Reshaping a minibinder against an HxlR family regulator

The starting design was a 67-residue minibinder with three helices, all of which touched its target, an HxlR family transcriptional regulator from Burkholderiaceae. Every structure and every effect on binding described here came from a computational prediction, and none was measured.

Target sequence: MLHGIMTTNASDPRTCSIASTLSLIGEKWTILILRDVFHGVTRFDDFLRRLECSPAVLSARLRTLTDAGLLRKVGYREPGERERFEYRPTRAAVDLLPVLVGLMQWGDCHMAPDGGPVEIRSRANGKLVRAALVDEDGAEVSPRDMQVIPVQKRAGG

Starting design: SEQEERVEDALDGFDVLAERRLGDPKIADEVVDAFIERVERGEVEFFDDDEALYELIYEFIDEWRRR

The two are predicted to dock like this:
Amino acid sequence: MLHGIMTTNASDPRTCSIASTLSLIGEKWTILILRDVFHGVTRFDDFLRRLECSPAVLSARLRTLTDAGLLRKVGYREPGERERFEYRPTRAAVDLLPVLVGLMQWGDCHMAPDGGPVEIRSRANGKLVRAALVDEDGAEVSPRDMQVIPVQKRAGG
Amino acid sequence: SEQEERVEDALDGFDVLAERRLGDPKIADEVVDAFIERVERGEVEFFDDDEALYELIYEFIDEWRRR
Repeated sequence: MLHGIMTTNASDPRTCSIASTLSLIGEKWTILILRDVFHGVTRFDDFLRRLECSPAVLSARLRTLTDAGLLRKVGYREPGERERFEYRPTRAAVDLLPVLVGLMQWGDCHMAPDGGPVEIRSRANGKLVRAALVDEDGAEVSPRDMQVIPVQKRAGG
Repeated sequence: SEQEERVEDALDGFDVLAERRLGDPKIADEVVDAFIERVERGEVEFFDDDEALYELIYEFIDEWRRR
């Protein structure tokens, strides 16, 4: 009980889950690679064509994402050619999709006065898709009603 | 073996760069194969990051292009 008074662990920015996530995806090119993965880009040449980063930077970011388990390399071979690889998202990367949609939403609202260049729609019914806060029952939550409550770990004793 | 692993990870980029600069996929494959053989024989300069590796790759492609 008294630990909470004497420590700042609950407020330590270095141990929060957001900071941990940013250690993997906090680079501009990493986010943009993930964006392109969700647009169906899988091959190095196609990433390089769409991004303005160097091949060395692209290679390093793809390696980081693969090592972290966000991408997986899938081999393919054209007749008479060397085996090559595609980079495909894992389930862990798919779980980041709401974050990417949230980034797009914010950019469209605050940085694109004439509206954003793309829309996201459901394949099932064609309706627009947006990111939102929802509670455990799936009801949308206003940001005004959100509160952050530290999770308390049991003290030894 | 870490150098060989870095080369393996860089093959997609190497293939693209060689094809773009040499214009012929068969010649690009030959250049990539030749570089891999040199790495396996220990005949390349030491590299410990991707930028150093790509500098060696660019030099190797450029040497081939001058032929």

Helix 1 of the binder made most of the contacts. Its D9, D15 and R20 formed salt bridges with target R63, R84 and D45, respectively. Its D12 lay against target F44 and F85, and its V16 against target F44 and D45. Helix 2 added more charge pairs, D29 with target R84 and D33 with target R82, while Y54 on helix 3 rested on target P55, A56 and S59.

Each new design was made from the best one so far, the incumbent. Target residues are labelled as such throughout, and all others belong to the binder.

The first design, E8K+I36T+E51D, was predicted to bind more weakly than the start. E8 had made no steady contact, while I36 had only grazed target R82 and E51 target A56. The new design could not be placed reliably on the target. Those faint contacts do not explain the loss, and it cannot be assigned to any one substitution.

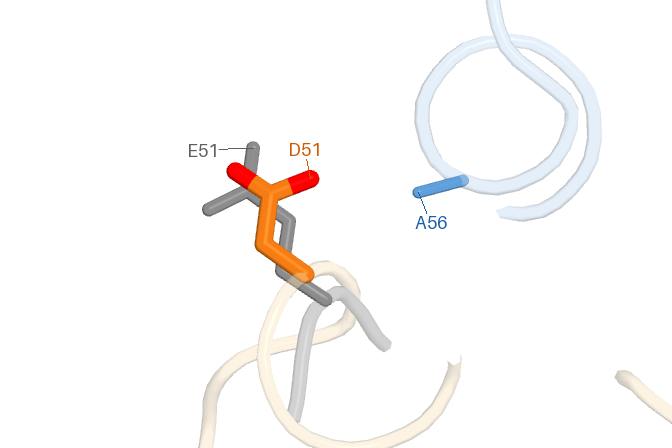
E51D is shown near target A56, with the old side chain in gray, the new one in orange and the target in blue. Throughout, dashed lines are the polar contacts of just the one model drawn; some don't hold up in repeat predictions, and the text doesn't count them.

P25R, in helix 2, ranked higher and became the incumbent. The proline had no lasting contact with the target. The arginine lay along target E81 and R84, forming a salt bridge with the former and a hydrogen bond to the backbone of target R82. Elsewhere, D12 gained contact with target Y87. A long, positive side chain seems to suit this spot because it can reach the glutamate in the target's loop, apparently outweighing repulsion from target R84.

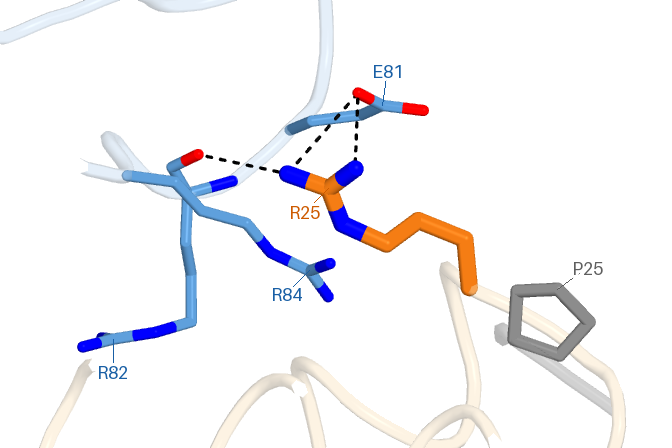
P25R is shown with target E81, R82 and R84.

D12S+D15H+Y54F was predicted to be neutral and was not kept. D12 had touched target F44, F85 and Y87 and paired with target K73, whereas the serine hydrogen-bonded to target D45. H15 lost the aspartate's salt bridges to target R82 and R84, and F54 exchanged target S59 for target F44. The binder shifted as a whole, bringing E5 and E8 against target F85 and pairing E8 with target R82. These new contacts may have offset the lost ones.

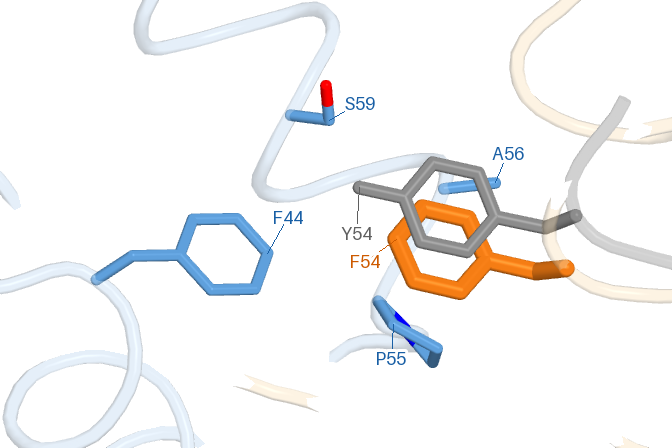
Y54F is shown with target F44, P55, A56 and S59.

R25E gave a poorer predicted binder, so R25 stayed. No dependable binding arrangement emerged for the glutamate version. Reversing the charge would replace the salt bridge to target E81 with a repulsion, which supports the idea that the arginine's charge mattered as well as its reach.

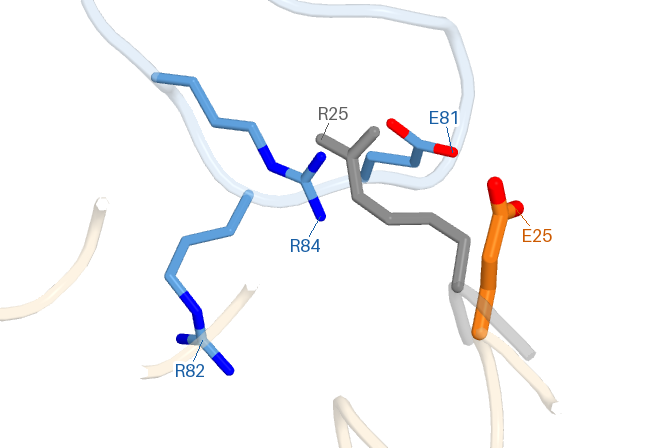
R25E is shown with target E81, R82 and R84.

Y54F alone left predicted binding about the same, and the incumbent stood. Phenylalanine covered target P55, A56 and S59 just as tyrosine had. The ring therefore appears to do the work on this patch of small side chains, with little help from the hydroxyl.

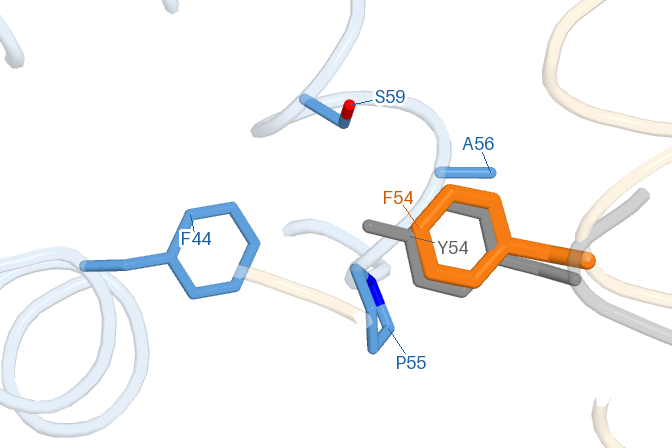
Y54F is shown beside target F44, P55, A56 and S59.

D12P+I36V+Y54F was predicted to bind more tightly, and all three substitutions were carried forward. Proline gave up the aspartate's salt bridge to target K73 and hydrogen bond to target Y87, but stayed against the rings of target F44 and Y87. V36 lost a marginal touch on target R82, F54 kept the tyrosine's contacts, and D50 gained one with target A60. A compact, nonpolar proline may suit its aromatic neighbours. Still, although Y54F had been neutral alone, the gain could have come from D12P, I36V or the combination.

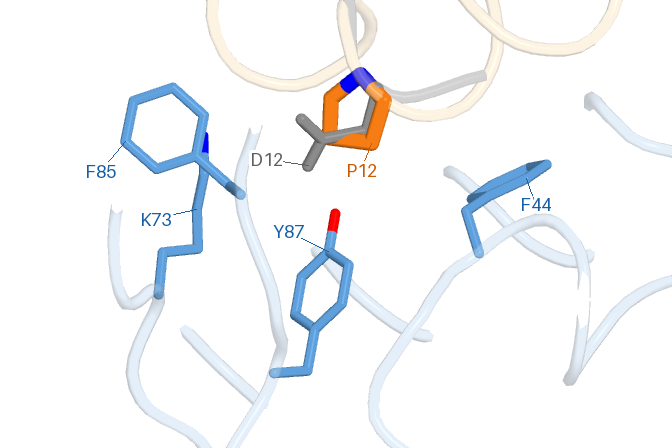
D12P is shown with target F44, K73, F85 and Y87.

D29W ranked far lower and was discarded. D29 had formed salt bridges with both target R82 and R84, and with tryptophan in its place the complex could not be modelled with confidence. A bulky, neutral ring cannot replace those charge pairs, which probably explains the large drop.

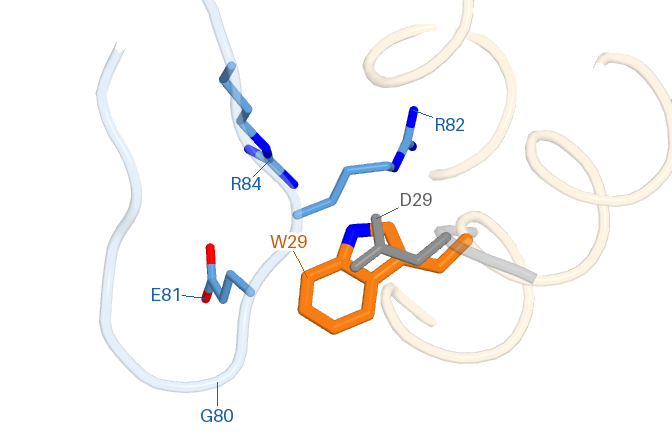
D29W is shown with target G80, E81, R82 and R84.

F14L, in helix 1, was predicted to be beneficial and joined the incumbent. Neither side chain made steady contact with the target, and the changes appeared elsewhere. E19 paired with target R84, R20 met target L48, D50 moved from target A60 to target A56, and V32 left target R82. The smaller residue may have let the helices settle differently, but the contacts offer no direct explanation.

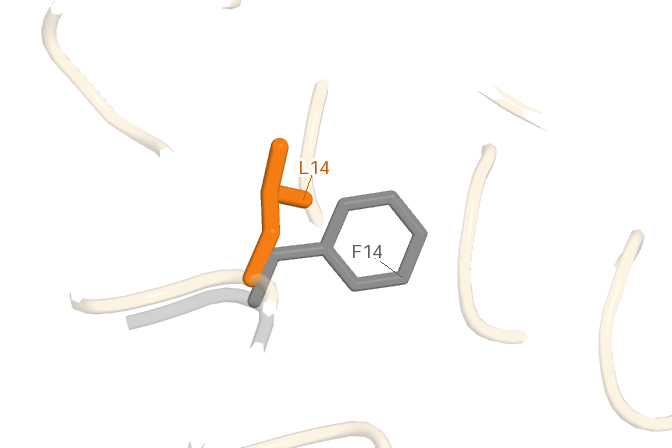
F14L is shown with no target residue close enough to draw.

R6E+P12M was predicted to weaken binding greatly and was dropped. R6 had made a backbone hydrogen bond with target R63 despite their like charges, and P12 had sat against target Y87. Glutamate might look like the better neighbour for an arginine, yet this design had no convincing position on the target. Methionine may have been too long for the proline's site, though the two effects cannot be separated.

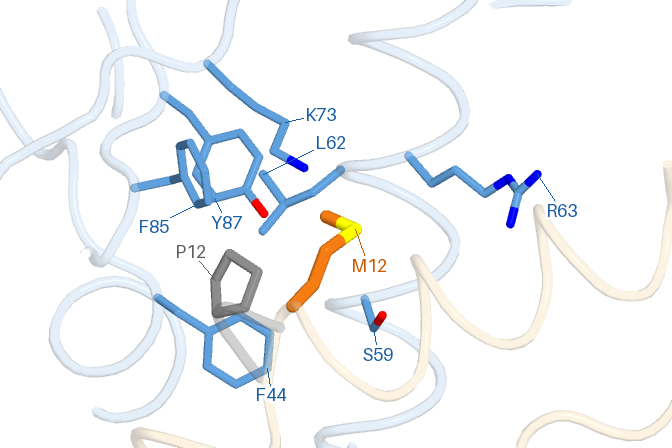
P12M is shown among target residues including F44, R63, K73, F85 and Y87.

V16I+F54M made a much poorer predicted binder, leaving the incumbent in place. Isoleucine touched target F44 and D45, as valine had. Methionine kept target P55 and A56 but lost target S59, and D50 came away from target A56. A flexible chain may cover this patch less well than a flat ring, or the larger isoleucine may crowd its site. Such modest contact changes do not fully account for so large a fall.

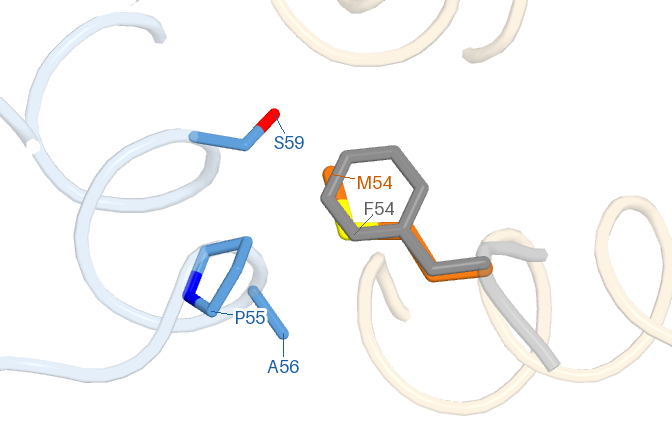
F54M is shown with target P55, A56 and S59.

P12D+R25P+Y58E was predicted to bind far more weakly and was set aside. The restored D12 touched target R84 and hydrogen-bonded to the backbone of target F85, in place of the proline's contact with target Y87. P25 lost all the arginine's contacts, including the salt bridge to target E81, while position 58 had no steady contact in either form. The result fits the earlier evidence for R25, although the other substitutions may have contributed.

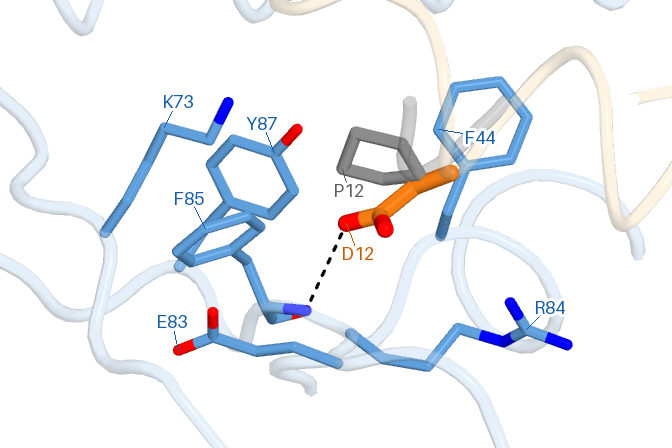
P12D is shown among target residues including F44, R84, F85 and Y87.

With D9E the design ranked lower, so D9 was retained. The aspartate had both touched target R63 and formed a salt bridge with it. Glutamate kept the touch but lost the bridge. Since the charge was unchanged, the likely cause is geometry, as one extra methylene can carry a carboxylate out of line with its partner.

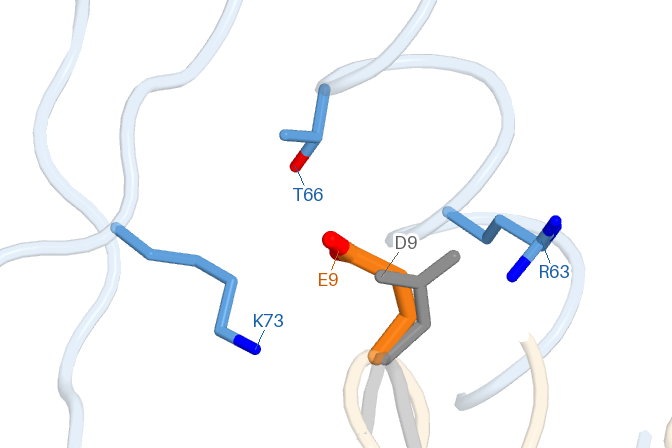
D9E is shown with target R63, T66 and K73.

R65K made no appreciable difference to predicted binding and was not adopted. Near the end of helix 3, neither residue engaged the target steadily, and the swap preserved the positive charge.

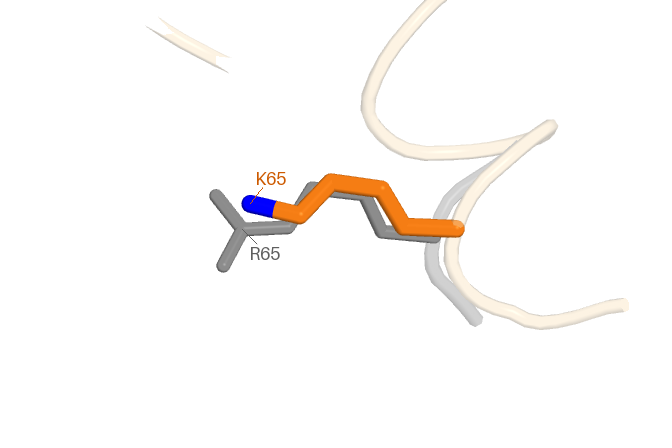
R65K is shown with no target residue near enough to draw.

D29W, now made on the incumbent carrying L14, was again predicted to be strongly deleterious, and D29 stayed. This time the tryptophan could be placed, lying against target E81 and R82, but the salt bridges to target R82 and R84 were gone. P12 also lost target Y87, and R25 no longer lay against target R84. The ring's surface contact apparently could not repay the lost charge pairing and the disturbance around it.

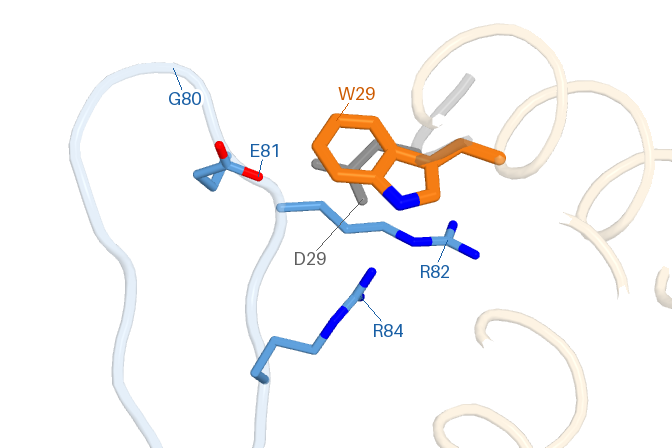
D29W is shown beside target G80, E81, R82 and R84.

D33M+F46P was predicted to strengthen binding and became the incumbent. Methionine replaced a salt bridge to target R82 with close packing against the same residue, plausible chemistry given arginine's long hydrocarbon stem. Position 46, in a loop, had no steady contact before or after, though proline could stiffen that loop. Elsewhere, D9 gained a backbone hydrogen bond with target K73 and D50 returned to target A60, while L17 left target P55 and E19 lost its bridge to target R84. Either substitution, or both, could be responsible for the gain.

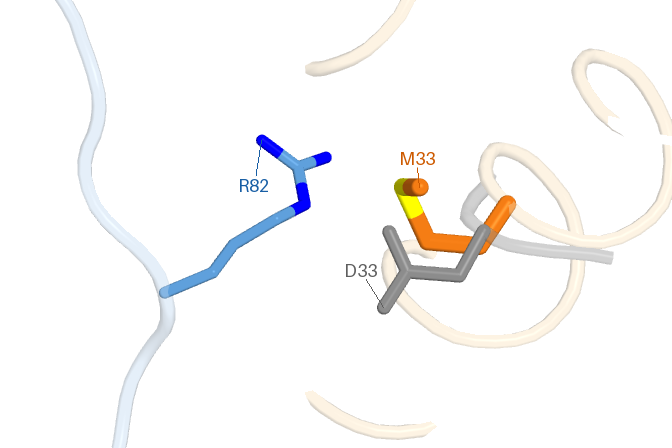
D33M is shown with target R82.

E4L ranked level with the incumbent and was not kept. This position, early in helix 1, made no steady contact as either glutamate or leucine, so the added hydrophobic surface presumably had nothing to bind.

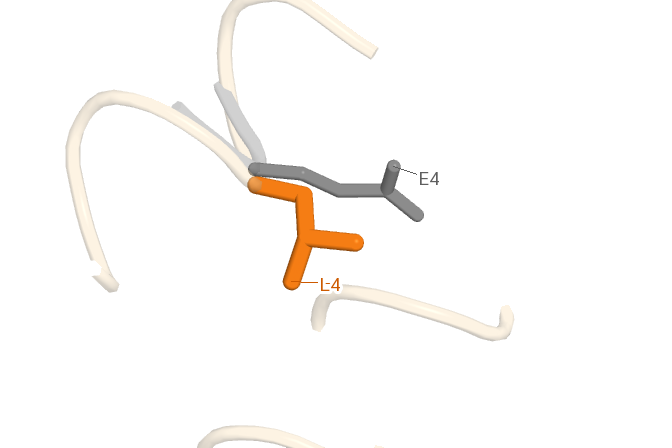
E4L is shown with no target residue within drawing range.

The best design overall carried D12P+F14L+P25R+D33M+I36V+F46P+Y54F. It was predicted to bind far more tightly than the start, and its interface was modelled with confidence.

Final design: SEQEERVEDALPGLDVLAERRLGDRKIADEVVMAFVERVERGEVEPFDDDEALFELIYEFIDEWRRR

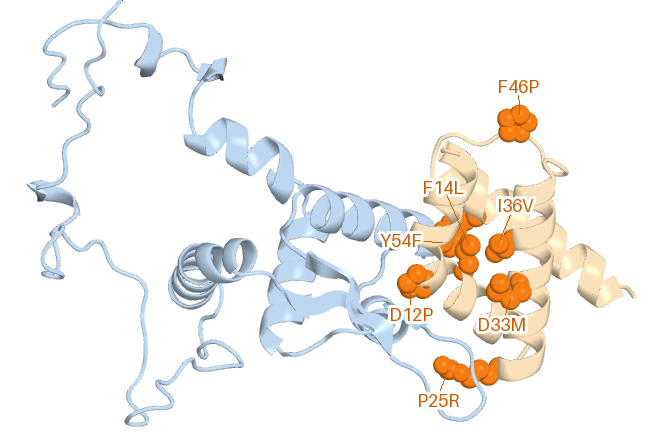
The whole final complex is shown with the target in pale blue, the binder in pale orange and the side chains that differ from the start as orange spheres.

Against this target, the predictions favor short acidic side chains facing the arginines: D15 and D29 for target R82 and R84, and D9 and D50 for target R63. They also favor binder arginines that reach the target's acids, R20 to target D45 and R25 to target E81. Single substitutions support D9, R25 and D29 most directly. Not every salt bridge appears necessary, since methionine served at position 33.

Around these charges, the favored side chains are compact and nonpolar at positions 12 and 16, beside target F44, and aromatic at position 54, over target P55, A56 and S59. Leucine is preferred to phenylalanine at position 14, even without a steady target contact. The predictions argue against lengthening D9, reversing the charge of R25 or replacing D29 with a bulky neutral ring. They also suggest caution with methionine at positions 12 and 54, though those were seen only alongside other substitutions.